# Substitutions in a minibinder against a Cmr5 family protein

The target was a CRISPR-associated protein of the Cmr5 family from Methanococcus voltae.

Target sequence: MSKKQVESYIPIALNVIKECKECDKVGDKGLWKNDTEIRKEVSGYLASYGPAIIQSGLIPAVVFYEGKDEKKIVNDLILEVIGKTDDEDLLEYTCNNEEESKEKIMDAIIALKLALRTFKIEEK

Starting binder sequence: MSSDEEEIRKQLKKNKKKILKAIALIVSEIEEQLKDEDEDDDSIEEIILKIVQILVRALIEILNQ

Predicted complex (target, then binder):
Amino acid sequence: MSKKQVESYIPIALNVIKECKECDKVGDKGLWKNDTEIRKEVSGYLASYGPAIIQSGLIPAVVFYEGKDEKKIVNDLILEVIGKTDDEDLLEYTCNNEEESKEKIMDAIIALKLALRTFKIEEK
Amino acid sequence: MSSDEEEIRKQLKKNKKKILKAIALIVSEIEEQLKDEDEDDDSIEEIILKIVQILVRALIEILNQ
């Protein structure tokens, strides 16, 4: 983990979360439940990601999250925080950048967890 | 190492990302069927993650021979 990288990712993560509302990621499979609330499950998905990487490795964790429609949004958010690349998805990014991607992905996850706390999360 | 094995390894390298995406879809289907059979969801997710780890490790080992 790089403290400076996490700090640089936080404002980016805030923007990514806000812009996700305008990119048709609203509903049961996206980040936003409705116009004002984040889906309650996303916080849990982010919290589980770091442990999954530690337990099973980076590529297996990315693959696991990519296969579930409701978890795939987390991979999309991570890639957006890291920055625009020519890679189509997080799995491609990880495969094309094996040496550098782990720290960036972990720091983006931390930044997303911190940024998400500033938004209203769906109750219940 | 046989020439057939070299050709298979070349095809796996060429299609690595497609194979990984296929693994993701297949294990997602398996997980969903297991959860429908009243298994503990947290237990099932842990098992599926281990299966993904095994499949990905096997692919990488084949590619690195």

All structures and binding effects are computational predictions, not experimental measurements.

## The surfaces around target F64 and C95

Round 1 introduced I48L in binder helix 2, and the variant outperformed the starting design in silico by a wide margin. Both isoleucine and leucine lay against target F64. Elsewhere in the binder, I23 now reached target V63, V27 reached F64 and E31 formed a salt bridge with target K71. Binder K35 was no longer near the like charge of target K68, while S28 lost a hydrogen bond to the target G67 backbone. Leucine's different shape may have let both helices settle more closely around F64. This variant became the parent.

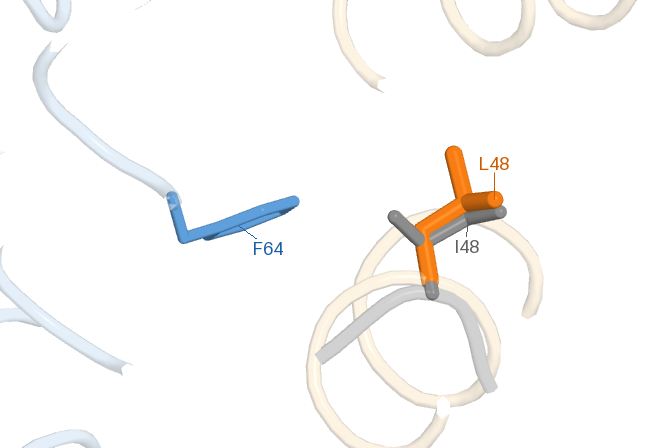
I48L beside target F64, with the old side chain in gray, the new one in orange and target residues in blue. Dashes in these pictures mark polar contacts in a single prediction; the text counts only contacts that most of the models share.

In round 2, Q53L in helix 2 was strongly disfavored by the calculation. Glutamine had rested on target S56 and P60, whereas leucine met F64 in a shifted pose. Binder V56 also moved onto F64, and E45 and L48 lost it. The added hydrophobic side chain may have encouraged a competing, poorer arrangement, which new salt bridges to target E88 and E70 did not offset. The parent was retained.

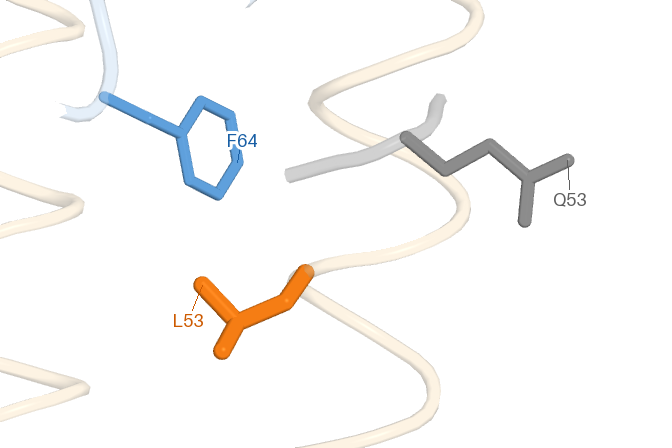
Q53L and target F64, with the old binder superimposed on the new pose.

Round 3 combined K17I in helix 1 with D41K in helix 2, and predicted affinity was higher. Isoleucine gave up the lysine's salt bridge with target E92 but contacted both E92 and C95. Binder K21 took over the pairing with E92, and E32 paired with target K68. Position 41 had no lasting target contact in either form. A nonpolar side chain plausibly suits the cysteine surface, although the two substitutions were not separated. Both were carried into the new parent.

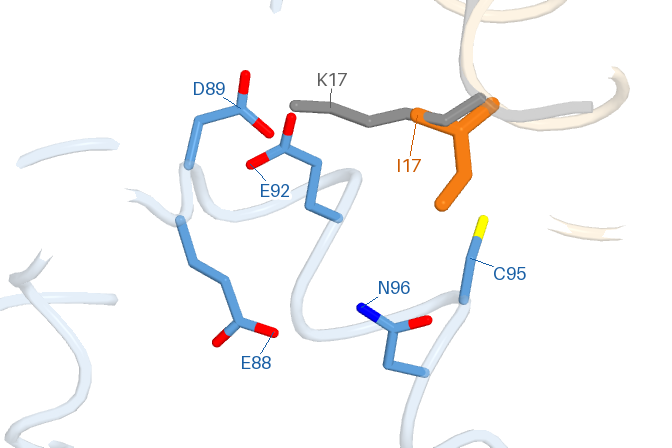
K17I among target E88, D89, E92, C95 and N96.

With L48V in round 4, predicted affinity was essentially unchanged, and the parent kept leucine. Valine still touched target F64, whose contact with helix 1 passed from binder V27 to E31. Valine is β-branched like the original isoleucine, so branching alone was unlikely to explain round 1. The contacts did not establish why these similar residues behaved differently.

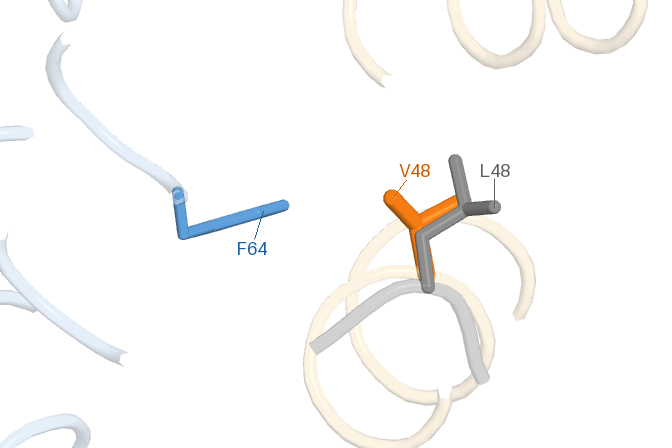
L48V next to target F64.

## The target face from Y45 to G67

Round 5 tested A24F in helix 1, which was computed to be highly unfavorable and was discarded. Alanine had sat against target V63 and E66, and phenylalanine extended further to G67 and L91. Contacts appeared elsewhere too, including binder L20 with target I59. However, binder S28 lost its contact with G67 and its hydrogen bond to the target K68 backbone, and E29 lost its salt bridge to K68. The ring was probably too bulky for a site where the helices approach closely, even though it touched more of the target.

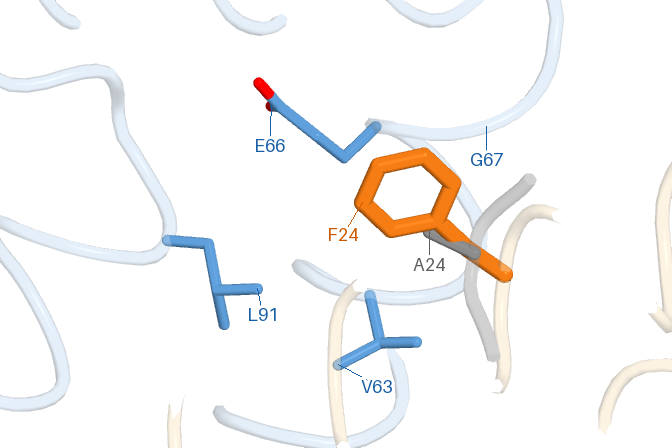
A24F with target V63, E66, G67 and L91.

The calculation was indifferent to E45Q in round 6, so the parent stood. At this helix 2 position, glutamine preserved both the hydrogen bond to target Y45 and the packing against Y45 and F64. Side-chain length and hydrogen bonding therefore seemed to matter more here than negative charge.

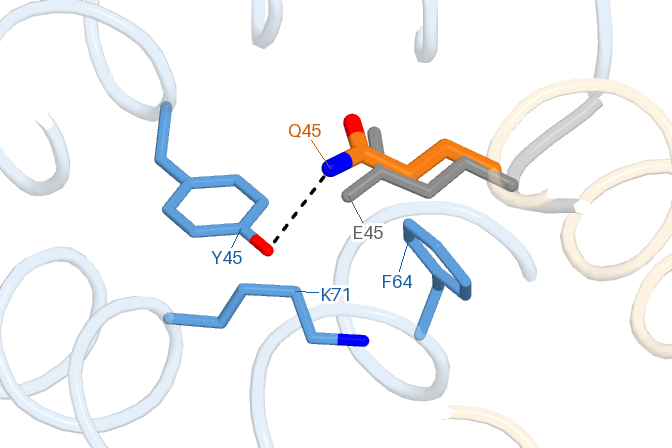
E45Q near target Y45, F64 and K71.

In round 7, L49K in helix 2 underperformed in silico and was not adopted. Leucine had spanned target A52, S56 and F64, while lysine retained only F64. The neighboring binder residue L48 also lost F64. A flexible, charged side chain presumably filled this largely nonpolar surface less well than leucine.

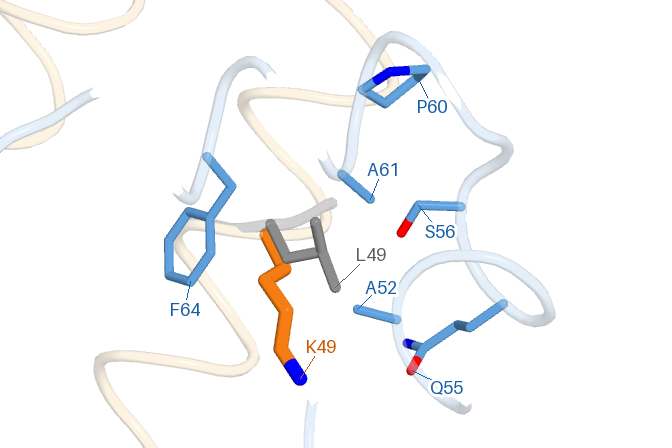
L49K with target A52, Q55, S56, P60, A61 and F64.

Round 8 paired L25K in helix 1 with Q53A and left predicted affinity about the same, so neither was kept. L25 had only grazed target G67, and lysine found no steady partner. Alanine at 53 retained target P60 but not S56. The binder S28 hydrogen bond moved from the backbone of target K68 to that of G67, and binder E29 and E32 lost their salt bridges to K68. These bridges and the S56 contact appeared dispensable, suggesting that round 2 reflected the arrival of leucine more than the loss of glutamine.

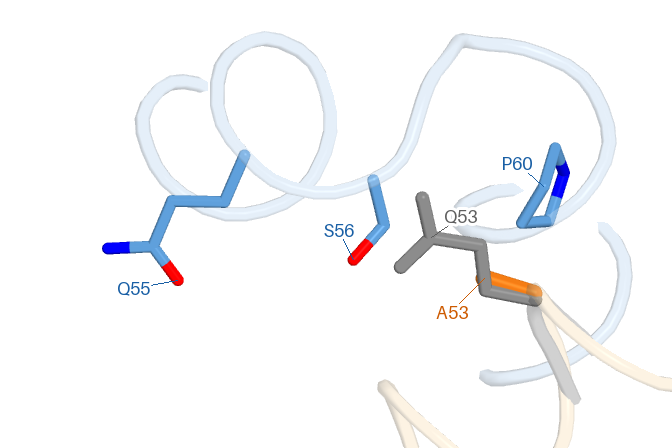
Q53A beside target Q55, S56 and P60.

## The K68 loop and the adjoining helices

For I17N with S28Y, both in helix 1, round 9 gave a lower predicted affinity, and the parent was unchanged. Asparagine only brushed target E92, C95 and N96, where isoleucine had fitted against E92 and C95. Tyrosine spread over target G67, K68 and D69 but lacked the serine's hydrogen bond to the K68 backbone. The salt bridges from binder E29 and E32 also disappeared. Poorer packing at 17, crowding at 28 or both could have been responsible.

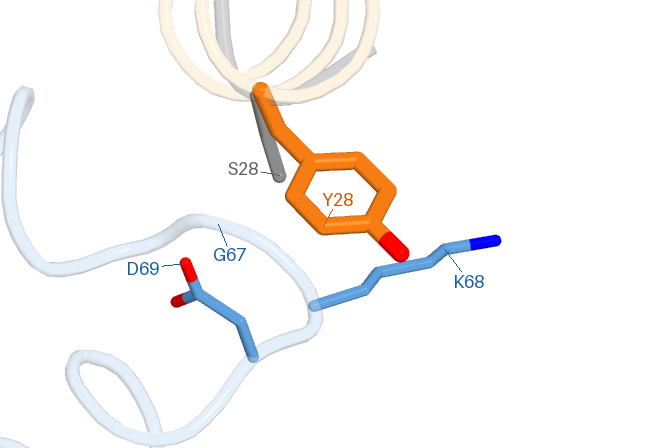
S28Y against target G67, K68 and D69.

Round 10 brought together K13N, L49T and V52L, a combination that underperformed severely in silico and was dropped. In helix 1, asparagine formed a hydrogen bond with target N96, which lysine had scarcely reached. In helix 2, position 49 lost target A52, S56 and F64, and position 52 lost P60 and V63. Binder E45 and L48 also left F64. Disengagement of helix 2 was the likely cause, though it could not be assigned to one substitution.

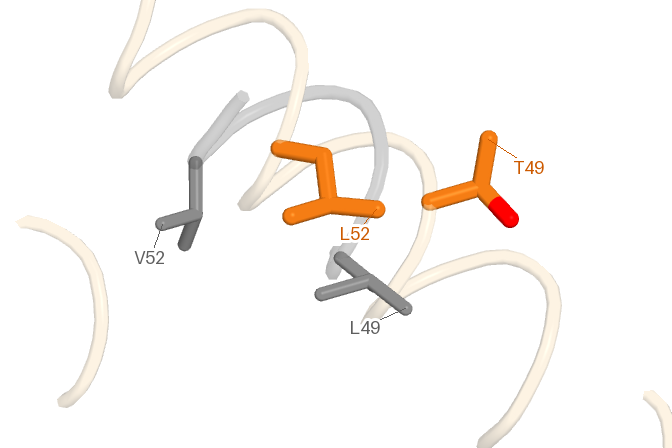
L49T and V52L, with the old binder superimposed on the new pose and no target residue near enough to be drawn.

In round 11, E29D and E32R in helix 1 were together computed to be neutral, and the parent remained. Both glutamates had formed salt bridges with target K68, and E32 had also been near the like charge of target D69. Neither replacement held a steady contact. Binder L25 came to touch K68, and E31 moved close to D69. As in round 8, these bridges seemed to contribute little, as is common for charge pairs exposed to water.

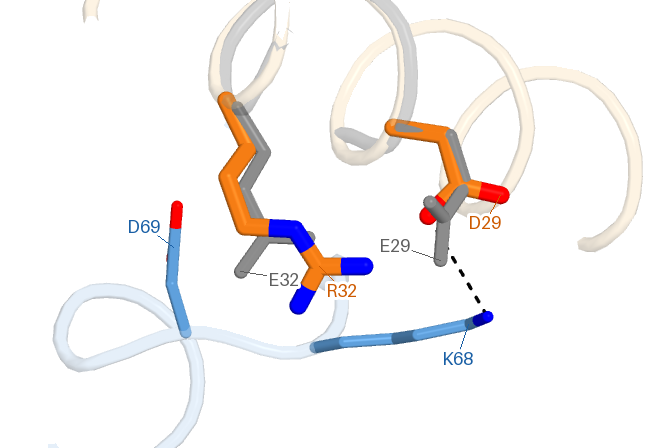
E32R and E29D near target K68 and D69.

The calculation strongly disfavored A24I, E29P and E45G in round 12, and none was carried forward. Isoleucine met the same target residues as alanine, V63 and E66. Proline lost the K68 salt bridge, while glycine lost target Y45 and scarcely reached F64. Binder V27 also lost F64, and S28 its backbone hydrogen bond to K68. Bulk at 24 may have interfered, as in round 5, but proline and glycine both tend to destabilize helices, so the cause remained unresolved.

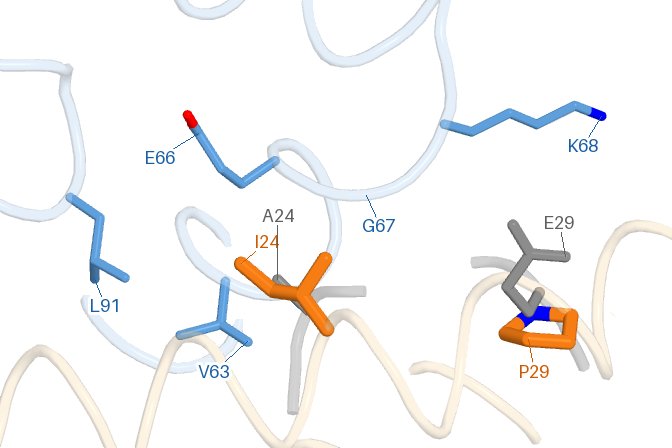
A24I and E29P with target V63, E66, G67, K68 and L91.

## The central patch and its polar rim

Round 13 combined L25N, L48F and Q53A, and was computed to be unfavorable, leaving the parent in place. Position 25 remained marginal to target G67, position 48 still met F64, and alanine at 53 again kept only P60. Binder E45 gained a salt bridge with target K71 as E32 lost its own with K68. Because Q53A and another substitution at 25 had been tolerated in round 8, an ill-fitting ring at 48 was a plausible explanation, but the contacts did not demonstrate it.

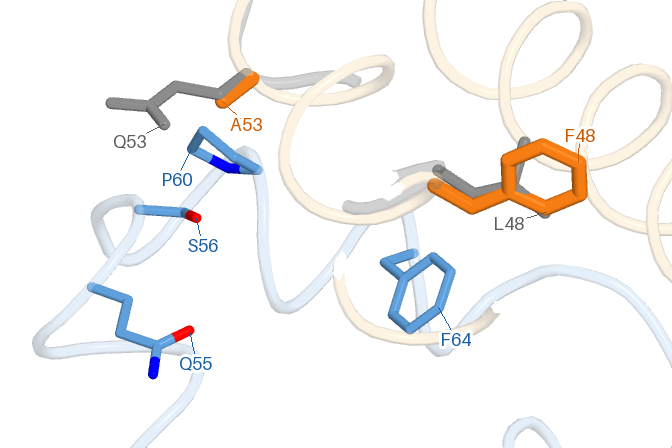
Q53A and L48F with target Q55, S56, P60 and F64.

In round 14, I17K, E31Y and V56M gave a much lower predicted affinity and were rejected. In the parent, I17 had contacted target E92 and C95, E31 had paired with K71, and V56 in helix 2 had rested on P60. The variant could not be placed reliably on the target, so its contacts were unknown. Earlier designs had accommodated lysine at 17, which cast more suspicion on the larger side chains at 31 and 56 without isolating either.

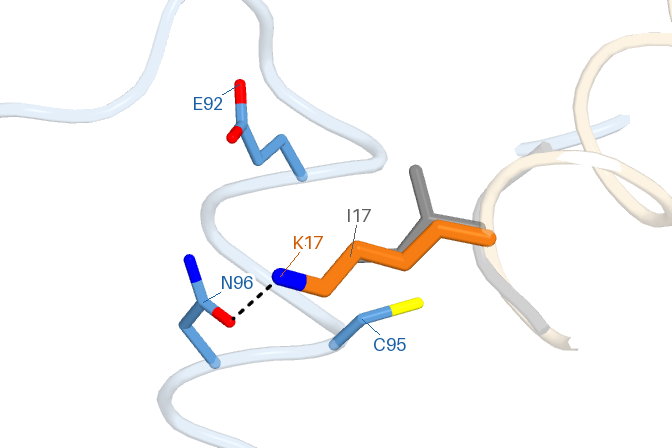
I17K with target E92, C95 and N96.

Round 15 introduced K13M, S28G and E46Q, and this variant outperformed the parent in silico. Methionine settled against target C95, which lysine had only skimmed. In helix 2, glutamine formed a hydrogen bond with target Q55, where glutamate had made no steady contact. Glycine gave up the K68 backbone hydrogen bond and kept only faint contact with G67. Salt bridges from binder K16 to target E98, and from E29 and E32 to K68, were lost. The new contacts may have outweighed these losses, although no single substitution could be credited. All three entered the parent.

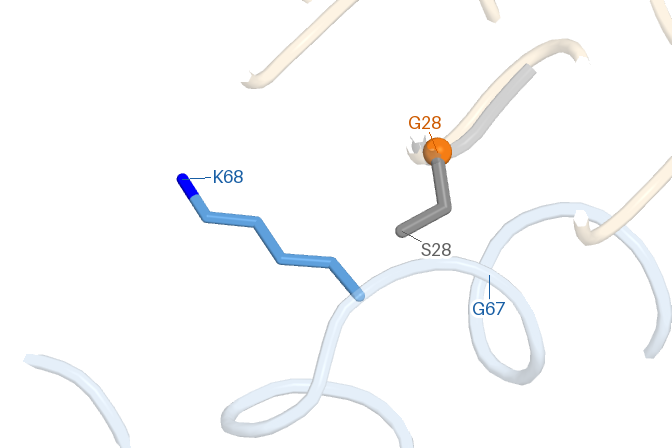
S28G beside target G67 and K68.

In round 16, K21I with L48Q was computed to be very unfavorable, and the parent was retained. K21 in helix 1 had formed salt bridges with target D89 and E92, and L48 had lain against F64. No trustworthy binding arrangement emerged for the variant. Removing a positive charge from an acidic patch and placing a polar amide against an aromatic ring could each have contributed.

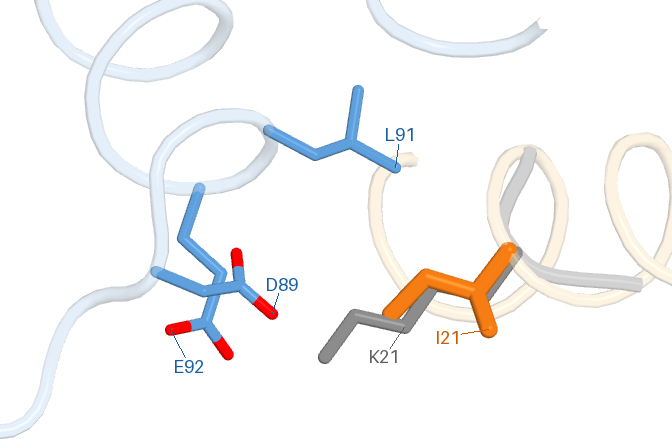
K21I with target D89, L91 and E92.

## The interface as a whole

The best design was that of round 15, carrying K13M, K17I, S28G, D41K, E46Q and I48L. It far outperformed the starting design in silico, and its interface was predicted with confidence.

Final binder sequence: MSSDEEEIRKQLMKNKIKILKAIALIVGEIEEQLKDEDEDKDSIEQILLKIVQILVRALIEILNQ

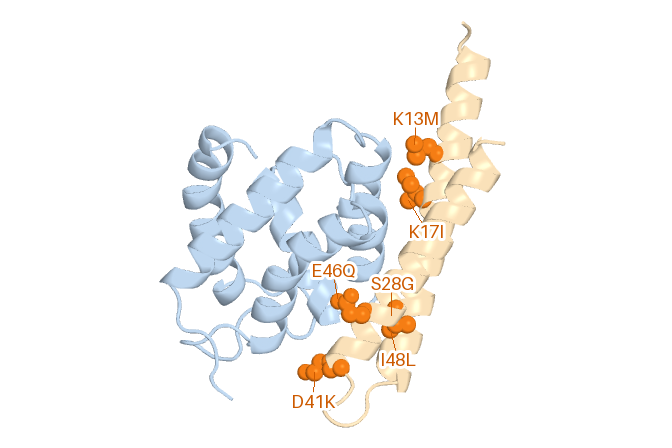
The final complex, with the target in pale blue, the binder in pale orange and side chains that differ from the start as orange spheres.

The predictions favored aliphatic side chains over the target patch formed by I59, P60, V63 and F64. Binder L48, L49, V52 and V56 covered it from helix 2, and L20, I23 and V27 from helix 1. Leucine at 48 was preferred to isoleucine and later matched by valine. Position 24, opposite target V63 and E66, did best as alanine.

Around this patch, the favored designs placed nonpolar residues at 13 and 17 against target C95, lysine at 21 between D89 and E92, and glutamate at 31 near K68 and K71. They also had glutamate or glutamine at 45 for target Y45, glutamine at 46 for Q55, and a small residue at 28 beside G67. Many of these preferences rested on combined substitutions. Salt bridges from 29 and 32 to target K68 appeared optional.

The clearest features to avoid, according to the calculations, were a bulky ring at 24, lysine at 49 and leucine at 53. Combinations that put polar residues at 17, 48 or 49, enlarged 28, 31, 48, 52 or 56, or placed proline at 29 and glycine at 45 were also disfavored.